Engineer: Which surface of this bacterial protein tyrosine phosphatase does the nanobody cover? Here are the sequences, each numbered sequentially.

Target: MTKRVLFVCMGNICRSPAGEAVMRRFAQEYGADVVVESAGTHGYHVGKRPDPRMRAAAEARGYEMFSHARQVQPKDLEPGAYDLVLAMDTENHTYLHSLAKGTKSHIRMFGDYLDDRWPKDVPDPYYGEEEGFTEVLDMLEEGCPVILQTLVGEGIFEGEFDD

Starting nanobody: QVQLVESGGGLVQAGGSLKVSCAASGRTDRIKDVAWFRQAPGKEREFVSGIYNSGKTRYADSVKGRFTISRDNTKNTVSLQMDSLKPEDTAVYYCAAARVVIPRNSPLRWYRYWGQGTQVTVSS

Predicted starting complex, target first:
Amino acid sequence: MTKRVLFVCMGNICRSPAGEAVMRRFAQEYGADVVVESAGTHGYHVGKRPDPRMRAAAEARGYEMFSHARQVQPKDLEPGAYDLVLAMDTENHTYLHSLAKGTKSHIRMFGDYLDDRWPKDVPDPYYGEEEGFTEVLDMLEEGCPVILQTLVGEGIFEGEFDD
Amino acid sequence: QVQLVESGGGLVQAGGSLKVSCAASGRTDRIKDVAWFRQAPGKEREFVSGIYNSGKTRYADSVKGRFTISRDNTKNTVSLQMDSLKPEDTAVYYCAAARVVIPRNSPLRWYRYWGQGTQVTVSS
């Protein structure tokens, strides 16, 4: 059964399109049937490609960012639209629950899937230095495999082992 | 946070045996996969053996039948018993861990925790 994941940040040009790209690549490598998309809480950048700085950092690691920014809509948060909606930070998370008119169990913080060495919020790199973009990717590379395995289970790859 | 510390490396003659161990500390309850990698001078880091939290084991073809990986959950330790050692087994051996089950031949970036390595030298 195909699983559907939506990454959400503020503008949909840095963190959430990077999440889309990183998760898609891990899903391909894992052989998982997952559709990944992204959106923003705000419409400032609708129609734009991802931020060139975010794209450069992602592409240096082999991730392709093909998305165009869009704003999240109430229908995206309804049951059956996505199996999981991932807010990149607390502000995004609060906004999504407000838009959904209540707390929904499938709307989670991305940081819920990270080891405790990381903050709960994925920092917004937009106004920062180059290290902000690489930090986003480091967090995504740690969390995305955990999310993926939670969605599809670990038994897919337990064949052909020497035990 | 998870920290990994390797021990047990050293010098051994060809045909001999050596045991390397990886002690894990910190938030280890979520670790699903522990693996040994090795890197010889001038070569890329390569998979040697791994063990899932389920107990299922994996081995590179070059070590199968000579190396045995095992886990002691009470001490949070994964060990690699290396028998019938050859000079080509000479390398720095690294312990690596992940919070997911990782298929054989996956890229190294799937492993998010790494030890600093222990040297194993096999003399002729």
């Amino acid at each position: 059964m195909t699983k559907r994941v939506l990454f959400v940040c503020m503008g949909n040009i840095c963190r959430s399109p990077a999440g889309e790209a990183v998760m898609r690549r891990f899903a391909q490598e894992y052989g998982a049937d997952v559709v990944v998309e992204s959106a923003g809480t705000h419409g400032y950048h609708v129609g734009k490609r991802p931020d060139p700085r975010m794209r450069a950092a992602a592409e240096a690691r082999g991730y392709e960012m093909f998305s165009h920014a869009r704003q999240v809509q109430p229908k995206d948060l309804e049951p059956g639209a996505y199996d999981l909606v991932l807010a990149m930070d607390t502000e995004n998370h609060t906004y999504l629950h407000s838009l959904a008119k209540g707390t929904k169990s499938h709307i989670r913080m991305f940081g819920d899937y990270l080891d405790d060495r990381w903050p709960k919020d994925v920092p917004d790199p937009y106004y920062g230095e180059e290290e902000g973009f690489t930090e986003v990717l480091d967090m995504l590379e740690e969390g995305c495999p955990v999310i993926l395995q939670t969605l599809v289970g670990e038994g897919i790859f337990e064949g052909e082992f020497d035990d | 946070q998870v920290q990994l510390v390797e021990s047990g490396g050293g010098l051994v003659q060809a045909g001999g045996s050596l045991k390397v161990s990886c002690a894990a500390s910190g938030r280890t309850d979520r670790i699903k996969d522990v693996a040994w990698f090795r890197q010889a001078p001038g070569k890329e880091r390569e998979f040697v053996s791994g063990i899932y939290n389920s107990g299922k084991t994996r081995y590179a073809d070059s070590v199968k039948g000579r190396f045995t990986i095992s886990r002691d959950n009470t001490k949070n330790t994964v060990s690699l018993q290396m028998d019938s050692l050859k000079p080509e087994d000479t390398a720095v051996y690294y312990c690596a861990a992940a919070r997911v089950v990782i298929p054989r031949n996956s890229p190294l970036r799937w492993y998010r925790y790494w030890g600093q390595g222990t040297q194993v030298t096999v003399s002729s």

Analyst: It covers an acidic surface of helices and loops, dotted with aromatic side chains, and extends to the C-terminal tail. CDR3 lies across the target's Phe26, Glu29, Tyr30 and Pro145, while CDR2 meets the tail around Phe161. All structures and binding changes here are computed, not measured.

Engineer: What happens with Tyr52→Phe + Trp110→Phe in the binder?

Analyst: Predicted binding is greatly reduced. In CDR3, Phe110 keeps tryptophan's packing partners but cannot donate its hydrogen bond to target Glu29. In CDR2, Phe52 still meets Phe161, yet several binder contacts with Asp162 disappear. Either swap could be responsible.

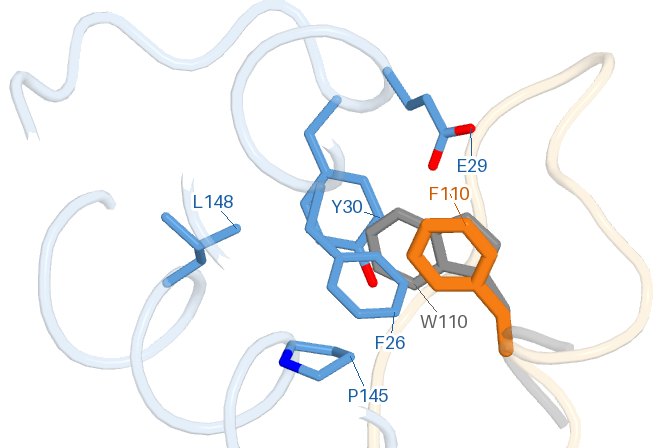
Trp110→Phe beside target Phe26, Glu29, Tyr30 and Pro145, with the old side chain gray, the new orange and the target blue. Dashes in these pictures mark polar contacts in a single prediction; the text follows the consensus of the predictions, so the two can differ.

Engineer: And Lys56→Arg + Tyr113→Arg?

Analyst: The predicted effect is strongly negative, with no reliable docking arrangement. CDR2's Lys56 originally touches target Phe161, while CDR3's Tyr113 hydrogen-bonds to Asp115 and rests against Arg117. Arginine at 113 might repel that positive neighbor.

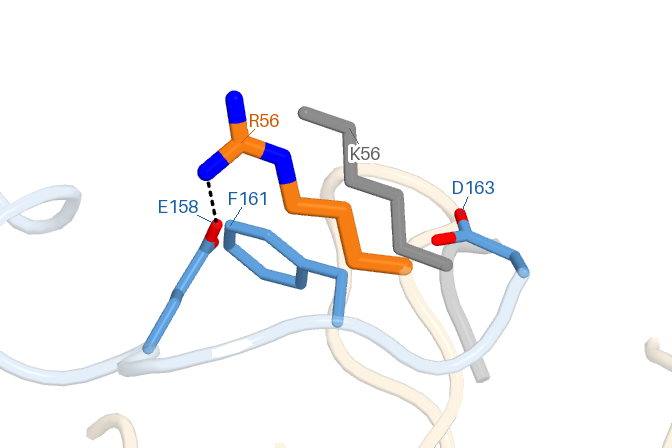
Lys56→Arg near target Glu158, Phe161 and Asp163.

Engineer: How about Ile102→Leu + Arg112→Thr, both in CDR3?

Analyst: Predicted binding is improved, making this the baseline, the design to beat. Thr112 gives up a salt bridge to target Glu141 but still touches Glu142 and removes a positive charge near Arg117. Binder Arg99 now pairs with Glu142. Leu102 grazes Tyr30, where isoleucine had no stable partner. Charge relief may help, though the swaps are not separated.

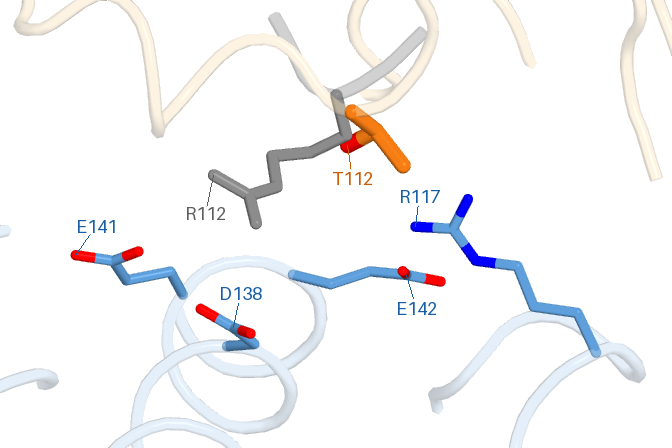
Arg112→Thr near target Arg117, Glu141 and Glu142.

Engineer: From there, Trp110→Phe + Thr112→Arg?

Analyst: This design is much less likely to bind, by the model. Baseline Trp110 touches target Arg25, Phe26, Glu29 and Glu141 and hydrogen-bonds to Tyr63; phenylalanine keeps only Phe26 and Glu141. Arg112 pairs with Glu142 but again approaches the positive Arg117.

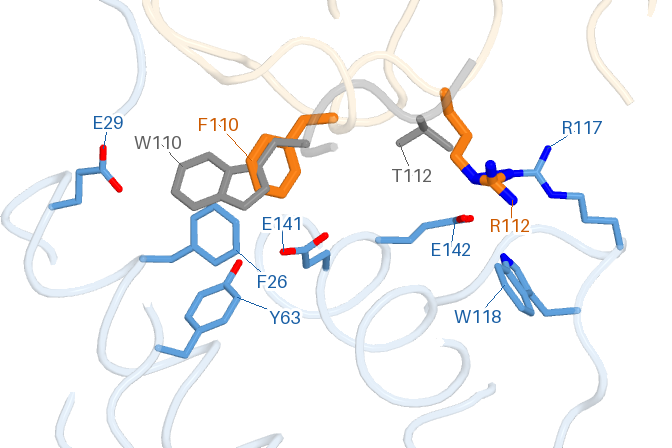
Trp110→Phe + Thr112→Arg among target Phe26, Tyr63, Arg117 and Glu142.

Engineer: What about Arg30→Thr + Tyr113→Gly?

Analyst: Predicted binding falls sharply, and the nanobody's placement becomes uncertain. CDR1's Arg30 only brushes target Asp115 in the baseline, whereas Tyr113 hydrogen-bonds to it. Glycine removes that side chain and may loosen the loop.

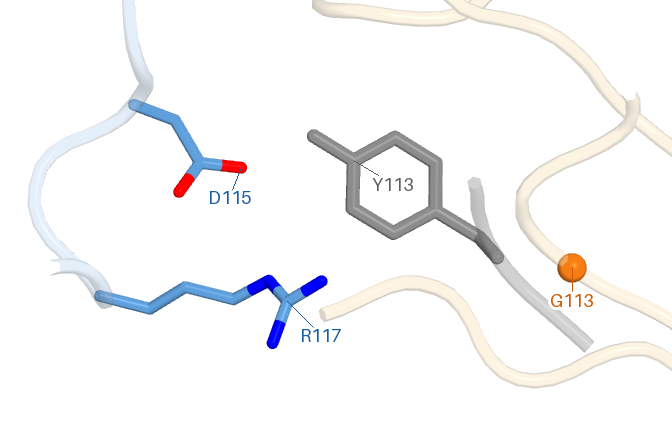
Tyr113→Gly near target Asp115 and Arg117.

Engineer: And Trp110→Tyr + Thr112→Arg?

Analyst: The predicted effect is large and negative. Despite its hydroxyl, Tyr110 loses the hydrogen bond to target Tyr63 and touches only Phe26 and Glu141. A single ring may cover too little surface, although Arg112 also returns beside Arg117.

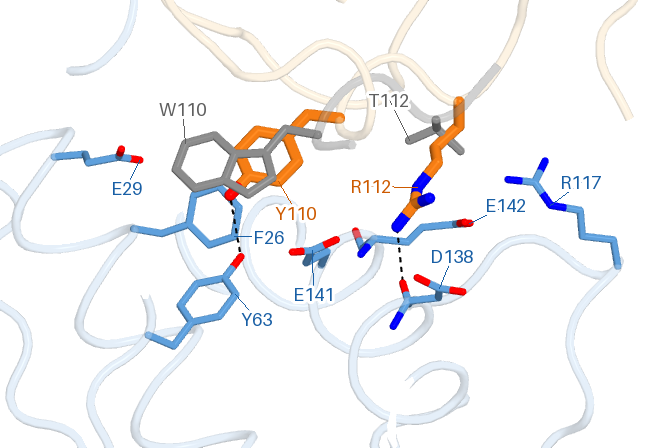
Trp110→Tyr + Thr112→Arg among target Phe26, Tyr63, Arg117 and Glu142.

Engineer: What does Lys56→Gln + Trp110→Ile do?

Analyst: It is expected to reduce affinity greatly, and no dependable complex emerges. Glutamine removes a positive charge beside target Asp162. Isoleucine lacks both tryptophan's broad ring and its hydrogen-bond donor, probably a poor trade beside Phe26.

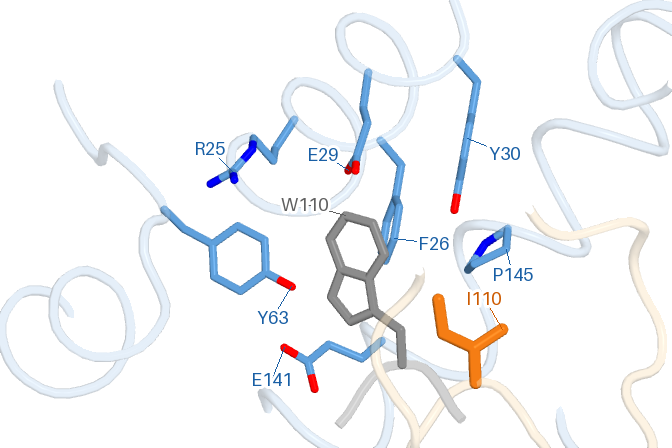
Trp110→Ile near target Phe26, Glu29, Tyr63 and Glu141.

Engineer: How does Arg27→Phe + Leu102→Arg fare?

Analyst: Predicted binding is much reduced. In CDR1, Phe27 loses arginine's light contact with target Asp116. Arg102 skims Phe157 instead of Tyr30, finding no acidic partner, and the bridge from binder Arg99 to Glu142 disappears. A charge may fit badly beside these aromatics.

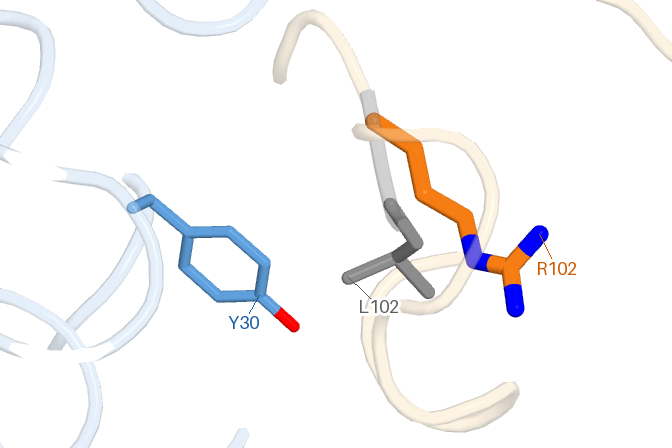
Leu102→Arg near target Tyr30.

Engineer: And Arg27→Lys + Tyr113→Phe?

Analyst: The model makes binding far less likely and cannot place the nanobody with confidence. Lys27 keeps the positive charge, but Phe113 lacks the hydroxyl for bonding to target Asp115. All three designs replacing Tyr113 lose a clear placement, which implicates that tyrosine, though each carries a second swap.

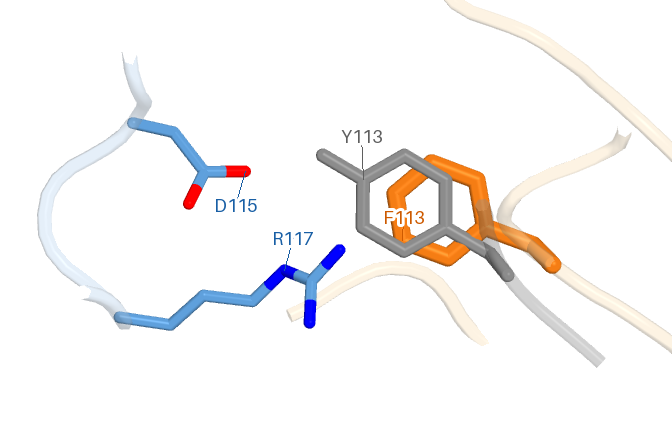
Tyr113→Phe near target Asp115 and Arg117.

Engineer: What about Arg99→Phe + Leu102→Val?

Analyst: The predicted effect is negative. CDR3's Arg99 bridges to target Glu142, hydrogen-bonds to the backbone of the target's own Tyr113 and lies against Val146. Phe99 merely brushes Asp115, and Val102 has no lasting contact. Losing arginine's polar network is the likelier cause.

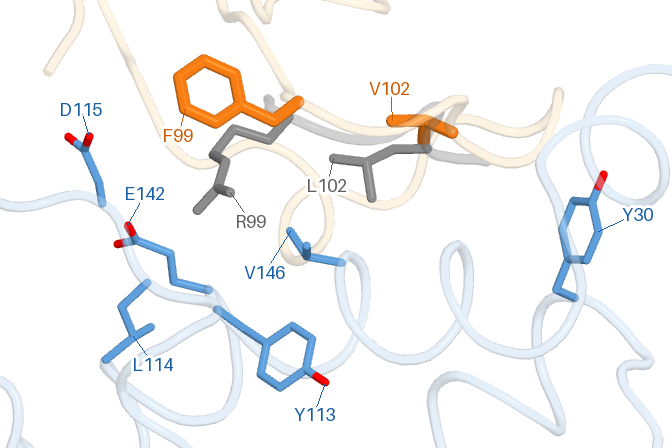
Arg99→Phe + Leu102→Val near target Tyr30, Tyr113, Asp115 and Glu142.

Engineer: And Tyr52→Arg + Leu102→Val?

Analyst: This is expected to enhance affinity and becomes the baseline. Where tyrosine only grazes target Phe161, Arg52 lies against it and forms a salt bridge with Glu158, a plausible match for the acidic tail. Val102 lightly touches Phe161, and binder Val101 regains a backbone hydrogen bond to Gln149. Neither swap alone can be credited.

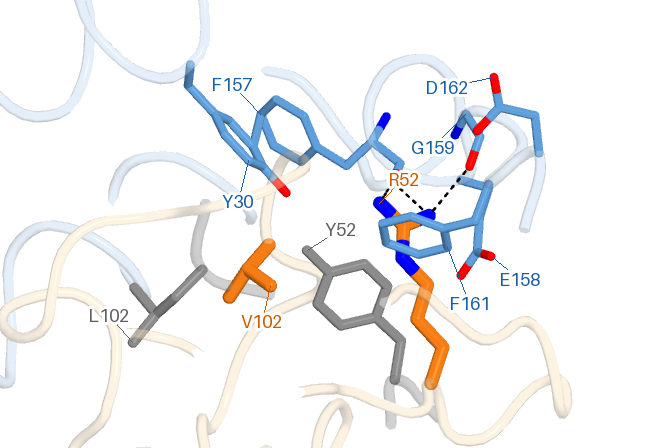
Tyr52→Arg + Leu102→Val near target Phe157, Glu158 and Phe161.

Engineer: What does Arg109→Ala do by itself?

Analyst: Predicted binding is greatly reduced. This CDR3 arginine bridges to target Glu29, hydrogen-bonds to Tyr63 and rests on Phe26. Alanine reaches none of them, and binder Trp110 loses its packing against Glu29. Those interactions apparently outweigh any repulsion from target Arg25.

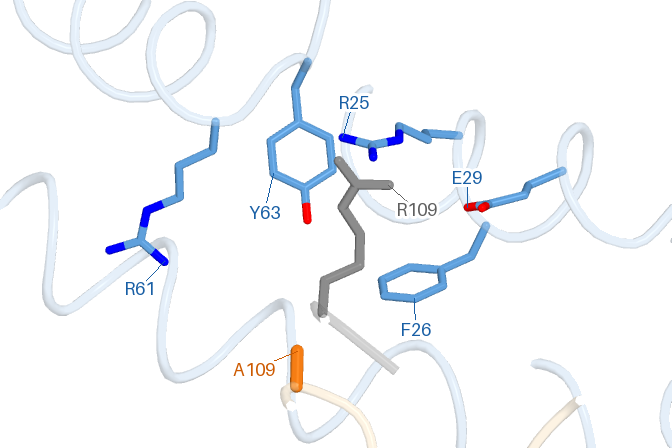
Arg109→Ala near target Arg25, Phe26, Glu29 and Tyr63.

Engineer: How about Arg52→Phe + Val101→Met?

Analyst: Predicted binding is essentially unchanged, so the baseline stays. Phe52 keeps target Phe161 but loses the Glu158 bridge. In CDR3, Met101 adds Phe161 to valine's contacts with Glu154 and Phe157, while the backbone bond to Gln149 goes. Gains and losses may cancel.

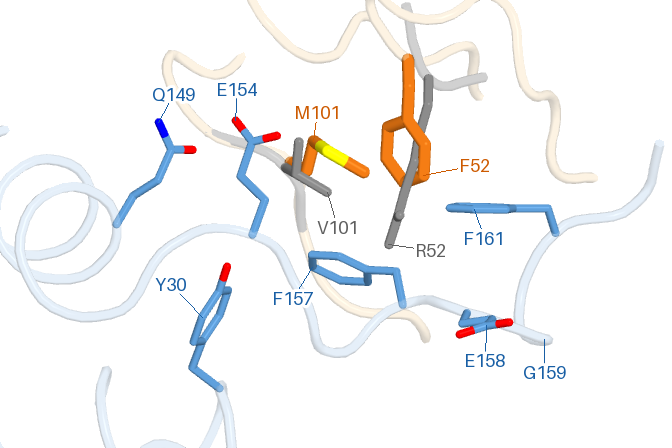
Arg52→Phe + Val101→Met near target Gln149, Phe157, Glu158 and Phe161.

Engineer: And Lys56→Arg + Arg109→Asn?

Analyst: The predicted effect is strongly negative, leaving the binding geometry unresolved. Lys56 has no consistent partner in this baseline, so suspicion falls on Asn109, which is uncharged and probably too short to span target Glu29 and Tyr63.

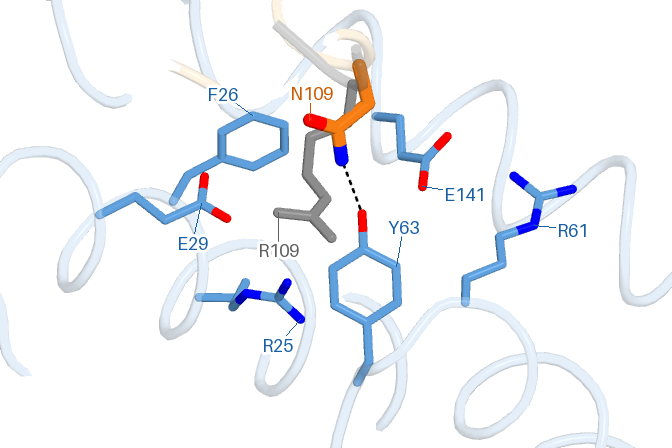
Arg109→Asn near target Phe26, Glu29 and Tyr63.

Engineer: What about Arg52→Gln alone?

Analyst: Predicted binding is about the same, and the baseline keeps arginine. Gln52 loses contact with both target Glu158 and Phe161. That salt bridge therefore looks dispensable, and the earlier gain may owe more to Val102 or to removing tyrosine.

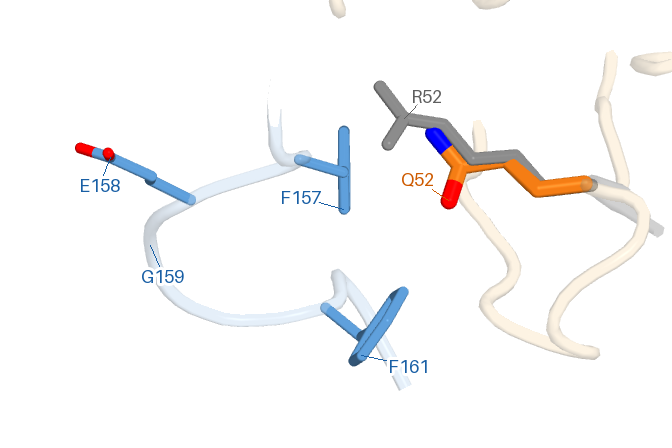
Arg52→Gln near target Glu158 and Phe161.

Engineer: And Val101→Ile?

Analyst: This design is more likely to bind, by the model, and becomes the baseline. Ile101 keeps the backbone bond to target Gln149 and the packing against Glu154 and Phe157. Its extra carbon may fill the space better. Binder Arg52 also gains contact with Phe157 and a bridge to Glu160, which Lys56 now touches.

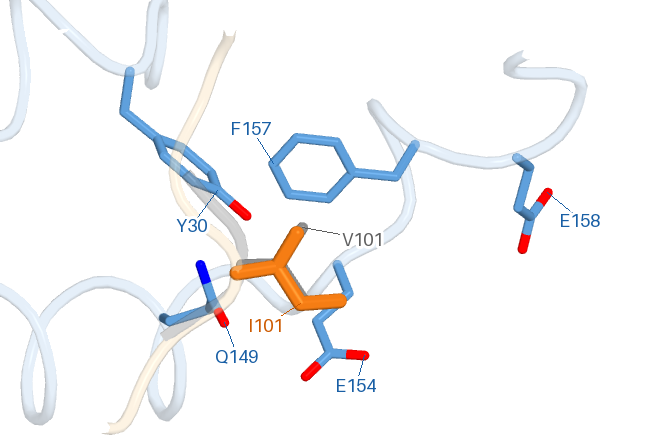
Val101→Ile near target Gln149, Glu154 and Phe157.

Engineer: What does Val102→Ile do?

Analyst: It is expected to reduce affinity sharply, so valine stays. Both side chains only skim target Phe157, so direct contacts don't explain the drop. Binder Arg52 and Lys56 lose their new contacts, hinting at an indirect shift.

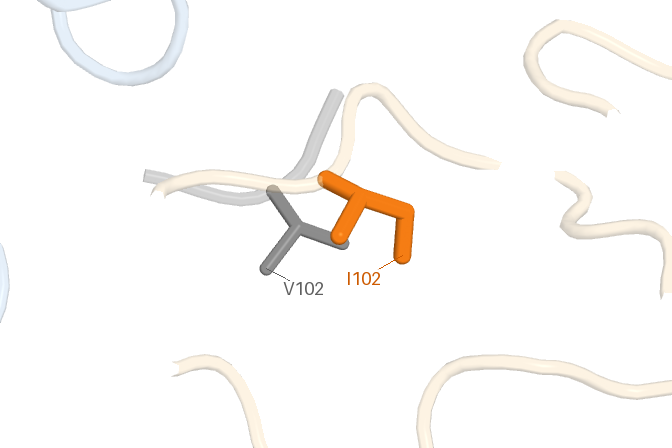
Val102→Ile, with no target residue close enough to be drawn.

Engineer: Which design is best overall?

Analyst: The one carrying Tyr52→Arg + Val101→Ile + Ile102→Val + Arg112→Thr. Its modelled interface is confident, and predicted binding is greatly improved over the start.

Final nanobody: QVQLVESGGGLVQAGGSLKVSCAASGRTDRIKDVAWFRQAPGKEREFVSGIRNSGKTRYADSVKGRFTISRDNTKNTVSLQMDSLKPEDTAVYYCAAARVIVPRNSPLRWYTYWGQGTQVTVSS

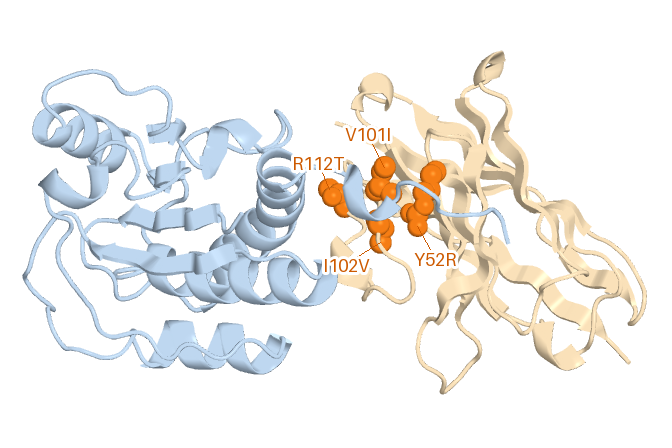
The whole final complex, with the target pale blue, the binder pale orange and side chains that differ from the start as orange spheres.

Engineer: So what does this target want from a binder?

Analyst: The predictions favor an interface carried by CDR3. Arg109 has the clearest support, supplying length and charge for target Glu29 and Tyr63. Paired swaps also point to Trp110's broad ring against Phe26, Tyr113's hydroxyl at Asp115 and Arg99's charge at Glu142. Isoleucine is preferred at 101, beside target Phe157, with the smaller valine at 102 and, tentatively, a neutral threonine at 112. Position 52 is tolerant: arginine complements the acidic tail, but glutamine does about as well.

The predictions argue against shortening Arg109, replacing Trp110 or Tyr113, enlarging Val102, or putting positive charge near target Arg117, however acidic the surrounding surface.